Covering an oily patch of protein is a chemical compromise when charged groups lie beside it: burying hydrocarbon is favorable, but taking water away from a charge is costly. This site on a bacterial coenzyme Q-binding protein COQ10 START domain-containing protein posed that problem, with aromatic, aliphatic and charged side chains spread over strands, loops and a helix.

The target sequence: MTVSSTLCAPDAVTLQQEKSLLQGDVLISMSPTNKGAAVTATMYVPMMRSQTWQQLTDYSKWVHYFPDIVQSQVLEAKHQTKTHLATRRLYQVARKAFMMFSAQVEIYLQVIETLHQNIQFRFERGTFSDFAADLTLEDYGAGTLITYSVKATPLIPVPSFLIEQAIRYDLPGNMKTMRSVMCAA

The starting 70-residue minibinder: MKRKYSKKEKAEITEEATKFLLAVLDKVDEGERIARASGVGAPEILKELANIRRDATTFVLEFLAELGAN

Computed backbone of the complex, before any changes:
């Protein structure tokens, strides 16, 4: 058994997925929801879990991880060291330009950290009807397997094909950029 | 004073933005087919077409999110 317990591989499809992950590829799965989409992205980082955690929880650096994020600022922080929990209030702004046009969105998030294991992002307010995301870290060999799950509900009806196009063609590149920036530290 | 949009106006603008994106994506798809068939310089051309697809799609989604907030 050459794979970790988190990647059960009883057939060829699962084995191909493991090879892709170890090569730095991002695995995407998505499902439509009534008012948006739920997406899960999985990526392997050749860094110890504690180092990966330090990089991911430095939220002001997220402007370097995600090219479209132009502002990422921790507004409040509370620590409960005895329970391995910390909470943050996070403000982020993303902007995308296309040709001569530009658009901008903002979001306020409650962030719940479980030390070295999980980061939960929960919607407070912003340019969405709702938003939730989870980052989960697991040991895998000498590195870390990151699972990023996102569910977002827009304020007005958006054709689901548009959301699916964005997830399919934008999310893998963003996560690969984040991996590259984290590994170069 | 920021202008507010009616529900009807938001729906009309959403339809127009969607048509714009579909037109862009149709041209990107055609460019990808031509690049793959030619083979010459295909990796660089395919990369640039992928960038256009991603940027246009993300822009339209952020534009619609911004529209919904006004």
């Amino acid at each position: 058994m050459t794979v970790s317990s988190t990647l059960c591989a009883p057939d060829a499809v699962t084995l191909q997925q493991e090879k892709s992950l170890l090569q730095g590829d991002v695995l995407i799965s998505m499902s439509p929801t009534n008012k948006g989409a739920a997406v899960t992205a999985t990526m392997y980082v050749p860094m110890m879990r504690s180092q990966t955690w330090q990089q991911l929880t430095d939220y002001s650096k997220w402007v370097h991880y995600f090219p479209d994020i132009v502002q990422s600022q921790v507004l409040e922080a509370k620590h409960q060291t005895k329970t391995h929990l910390a909470t943050r209030r996070l403000y982020q702004v993303a902007r995308k330009a296309f040709m001569m046009f530009s658009a901008q969105v903002e979001i306020y998030l409650q962030v719940i950290e479980t030390l070295h294991q999980n980061i939960q992002f929960r919607f407070e307010r912003g340019t969405f009807s709702d938003f939730a995301a989870d980052l989960t870290l697991e040991d895998y060999g000498a590195g870390t397997l990151i699972t990023y799950s996102v569910k977002a509900t827009p304020l007005i009806p958006v054709p689901s094909f548009l959301i699916e196009q964005a997830i399919r063609y934008d999310l893998p590149g963003n996560m690969k950029t984040m991996r590259s920036v984290m590994c170069a530290a | 004073m920021k202008r507010k949009y009616s529900k009807k106006e938001k729906a009309e603008i959403t339809e127009e933005a969607t048509k714009f994106l579909l037109a862009v994506l149709d041209k990107v798809d055609e460019g990808e087919r031509i690049a793959r068939a030619s083979g010459v310089g295909a990796p660089e051309i395919l990369k640039e077409l992928a960038n256009i697809r991603r940027d246009a799609t993300t822009f339209v989604l952020e534009f619609l999110a911004e529209l919904g907030a006004n």

All structures and outcomes here were computed, and none was checked by experiment. A script chose the substitutions, and each candidate was built on and compared with the incumbent, the best design up to that point. Substitutions always refer to the binder.

The first candidate, T57Y, gave a predicted loss. On the binder's second helix, threonine had rested against target Q165 and A166. With tyrosine, the complex could not be modelled reliably, so there were no new contacts to explain the result. The starting design stayed.

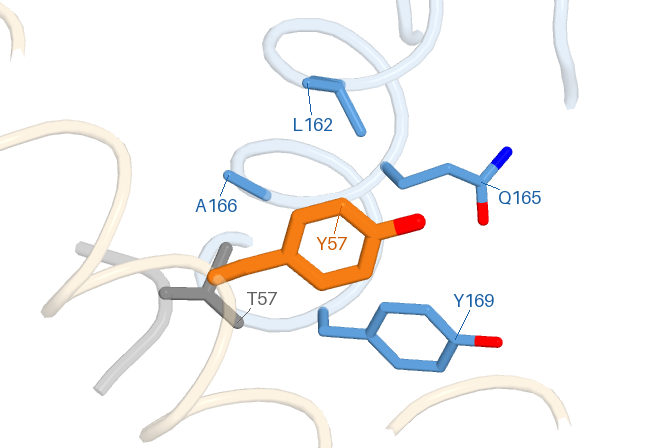
T57Y near target L162, Q165, A166 and Y169, with the old side chain gray, the new one orange and target residues blue. Each close-up shows one of several predicted models, with close polar atoms joined by dashes; the description keeps to bonds found in a majority of the models.

M1S/E62L produced a large predicted gain and became the incumbent. Binder position 1, in a loop, made no lasting contact in either form. On the second helix, E62 had hydrogen-bonded to the backbone of target K96, but it also lay against nonpolar A94 and V105 and near the like charge of D68. Leucine touched target A94, R95, K96, A103 and V105. Replacing a poorly placed charge with hydrocarbon was the likely benefit, though this candidate did not separate the two substitutions.

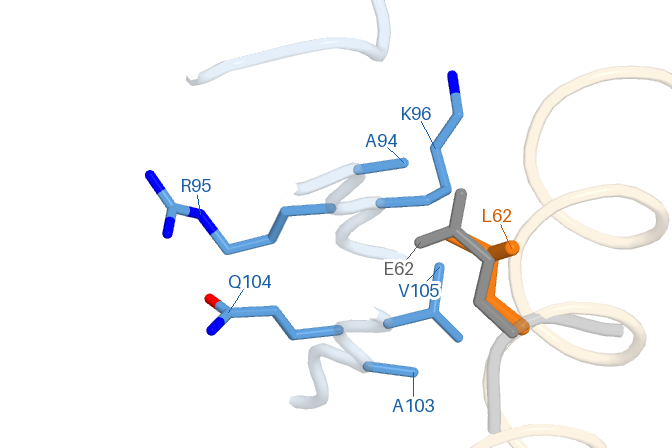
E62L among target A94, R95, K96, A103, Q104 and V105.

With L62R/F63R came a predicted loss. Binder R62 formed a salt bridge with target D68 and a hydrogen bond to the R95 backbone, but left A94. Binder R63 settled against target A103, which phenylalanine had only grazed, and binder E66 picked up target A103 and Q104. Perhaps these additions could not repay the cost of putting charges on a nonpolar surface. Neither arginine was kept.

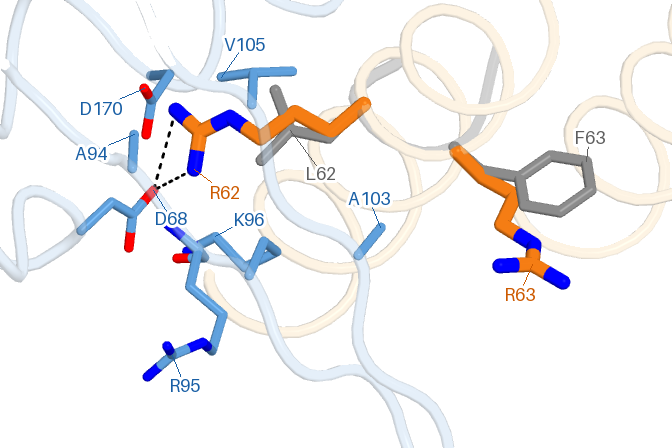
L62R/F63R with nearby target residues including D68, R95, A103 and V105.

A69K made no appreciable difference to the prediction and was dropped. Near the binder's C-terminus, lysine kept alanine's contact with target T127, reached L155 and formed a salt bridge with E106. An ion pair at the edge of an interface may earn little because water competes for both partners.

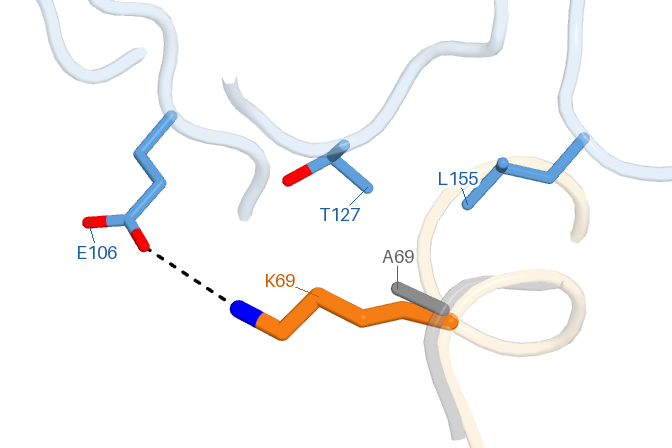
A69K beside target E106, T127 and L155.

For E48I, the prediction was also level, leaving the incumbent in place. Neither side chain at this second-helix position consistently met the target, so the added hydrocarbon apparently had nothing there to cover.

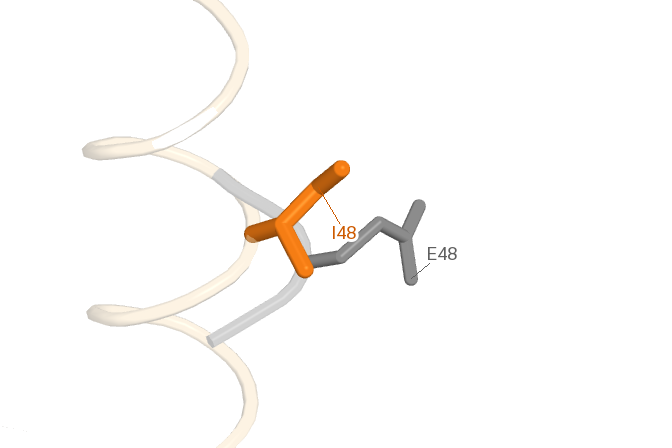
E48I, with no target residue close enough to be drawn.

L61I/L64W led to a large predicted loss and was discarded. Binder I61 sat more firmly on target I163 and A166 than leucine had, while W64 kept target V158 and added L162. Elsewhere, binder T57 lost target Q165. A branch near the backbone or a bulky ring may have changed how the helix sat, but the contacts did not explain so large an effect.

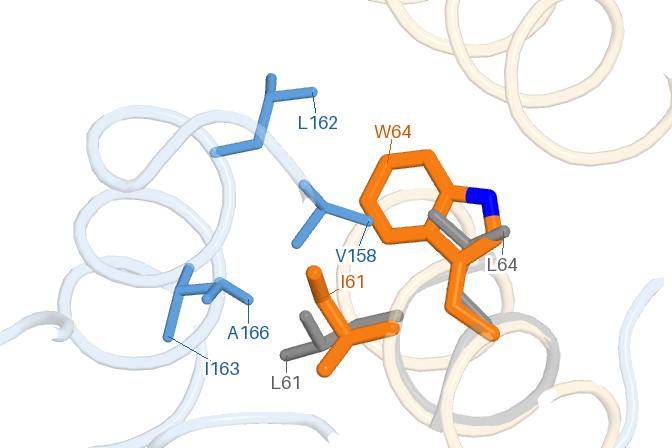
L61I/L64W facing target V158, L162, I163 and A166.

V24F earned a predicted gain and was carried forward. Valine, on the first helix, had no stable contact with the target, whereas phenylalanine reached target F98. Binder F20 and I52 gave up their own contacts with that ring, and binder L62 lost target R95. One well-placed aromatic partner seems to have been worth more than the contacts it replaced.

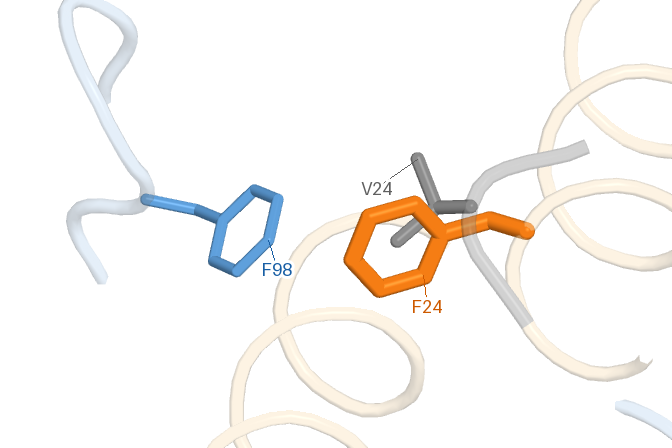
V24F next to target F98.

T57Y, now made on the incumbent carrying F24, returned a predicted gain and was adopted. Threonine had touched target A166 and Y169 in this design, and tyrosine covered Q165 as well, plausibly by spreading its broad ring along the target helix. The same substitution had brought a predicted loss in the starting design, so its value evidently depended on the changes made in between.

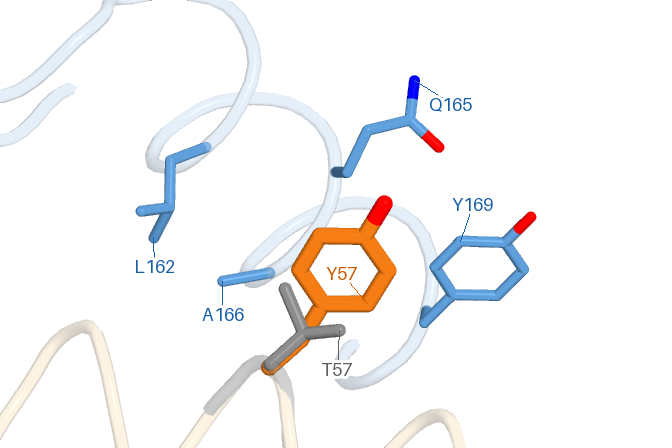
T57Y alongside target L162, Q165, A166 and Y169.

R53F/L62N resulted in a large predicted loss, and the incumbent stood. Binder R53 had leaned on target Y169, and binder L62 on target A94 and V105, but the candidate had no trustworthy bound arrangement. A polar amide may have suited that nonpolar patch poorly, although either substitution could have been responsible.

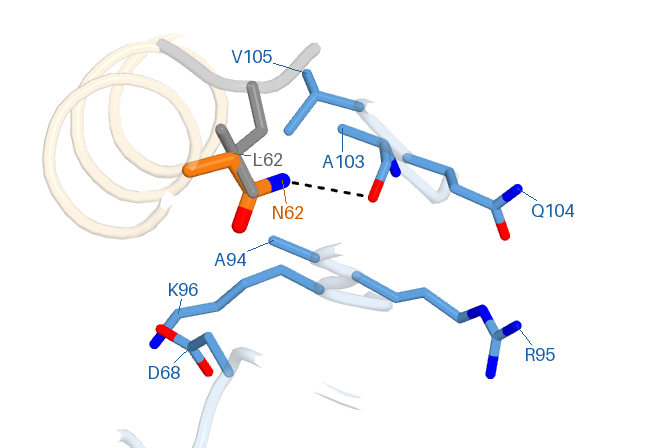
L62N with surrounding target residues including D68, A94, A103 and V105.

T58W left the prediction essentially unchanged and was not retained. On the second helix, threonine had touched only target K96. Tryptophan kept that contact, added A166, I167 and D170, and donated a hydrogen bond to D68. The cost of shielding charged groups from water may have cancelled the extra packing.

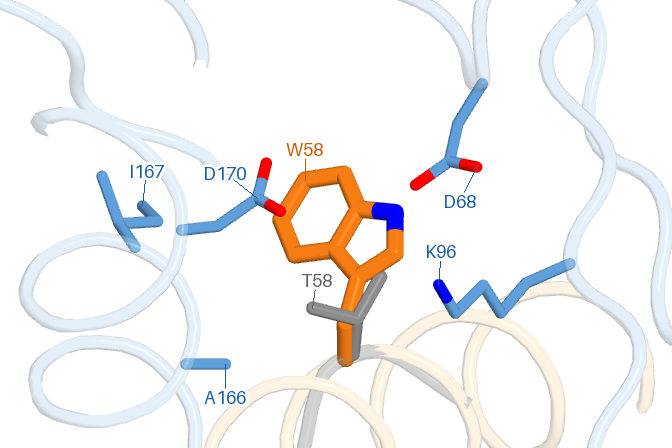
T58W amid target D68, K96, A166, I167 and D170.

L62D caused a large predicted loss and was rejected. Leucine had covered target A94 and V105, and with aspartate the binder could not be placed with confidence. This single substitution showed that position 62 mattered in its own right, probably because a short acid covers nonpolar surface badly and would bring negative charge back toward target D68.

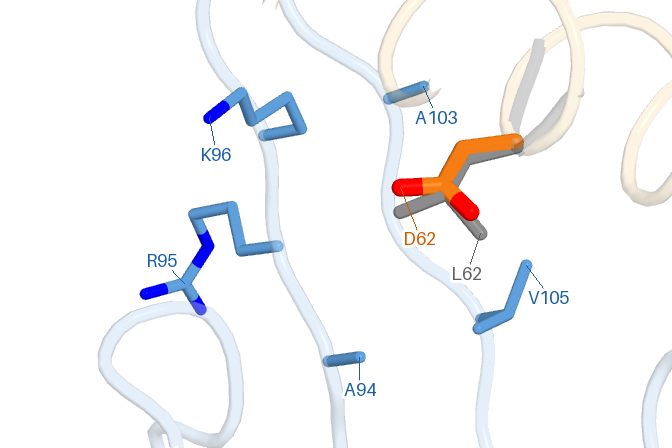
L62D laid onto the earlier design's pose, near target A94, R95, K96, A103 and V105.

The outcome for L61V/L64V was a large predicted loss, so both leucines stayed. Binder V61 still met target I163 and A166, and V64 added target I156 to V158. The first helix gained contacts, while binder V60 lost target L162. These shifts offered no clear explanation, though valine's shorter reach and weaker preference for helices could have contributed.

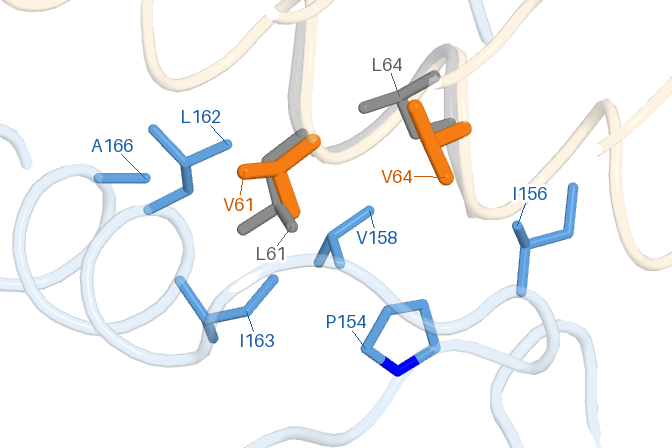
L61V/L64V opposite target P154, I156, V158, L162, I163 and A166.

F59Y/L64R brought a large predicted loss and went no further. Binder F59 had nestled among target K96, F98, F101, S102 and A103, with binder L64 on target V158. No dependable structure emerged for the candidate. A hydroxyl and a charge had both entered largely nonpolar surroundings, and either might have been to blame.

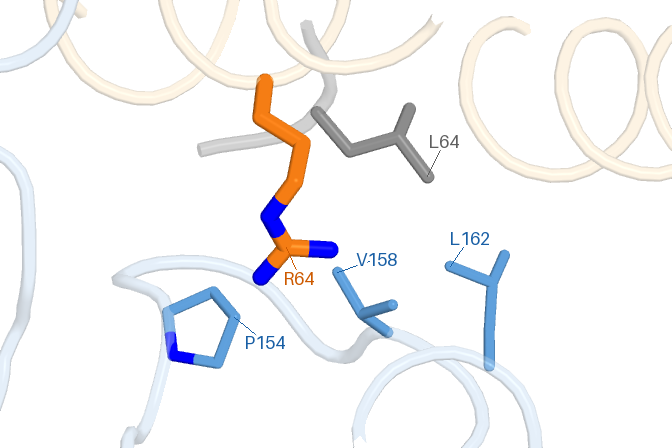
L64R laid onto the earlier design's pose, near target P154, V158 and L162.

R53E registered a predicted loss, and arginine remained. Both side chains lay against target Y169, so the contacts alone did not distinguish them. Arginine's positive charge may have better suited the aromatic ring and the neighboring acid, target D170.

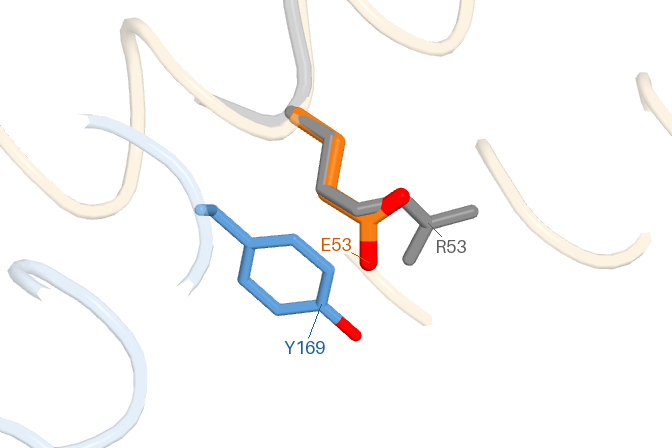
R53E beside target Y169.

Y57S yielded a predicted loss and was set aside. Serine held on to target A166 but lost Q165 and Y169, supporting the inference that, in this background, tyrosine helped by covering more of the target helix than a small side chain could.

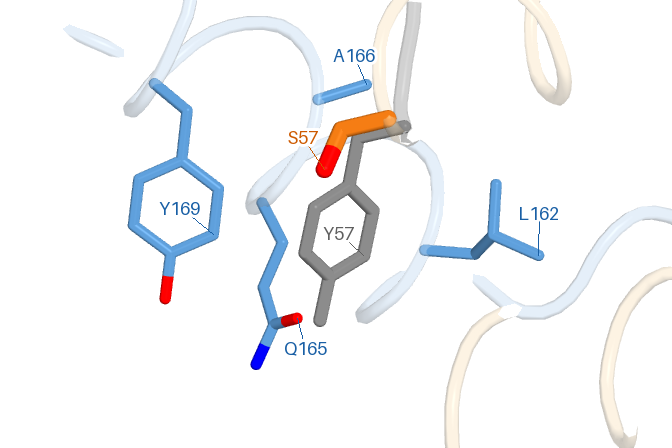
Y57S near target L162, Q165, A166 and Y169.

The best design overall was M1S/V24F/T57Y/E62L, a large predicted gain over the start, with a confidently modelled interface.

Its sequence: SKRKYSKKEKAEITEEATKFLLAFLDKVDEGERIARASGVGAPEILKELANIRRDAYTFVLLFLAELGAN

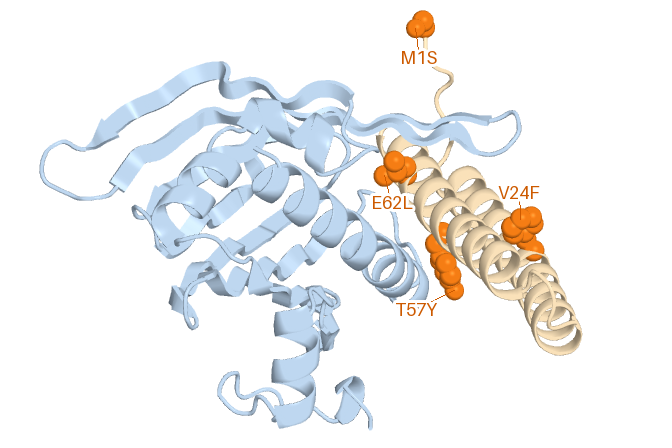
The whole final complex, with the target pale blue, the binder pale orange and the side chains that differ from the start as orange spheres.

The predictions favored a binder whose second helix presented a mostly hydrophobic face. Position 62 did best with leucine over target A94 and V105, and every design with a charged or polar residue there fared worse than its leucine counterpart. Aromatic rings were favored at binder position 24, against target F98 and M99, and, once the other substitutions were present, at position 57, across target Q165, A166 and Y169. Arginine was preferred to glutamate at binder position 53.

Binder F59 on the target's aromatic cluster, L61 on target I163 and A166, and L64 on target V158 also looked worth preserving, although they were changed only in pairs. The predictions argued against acids at 53 or 62, a small side chain at 57, reshaping both leucines at 61 and 64, and adding polarity at 59 and 64 together. Extra contacts from binder positions 58 and 69 brought no predicted gain, which suggested that matching each side chain to its patch mattered more than touching more of the target.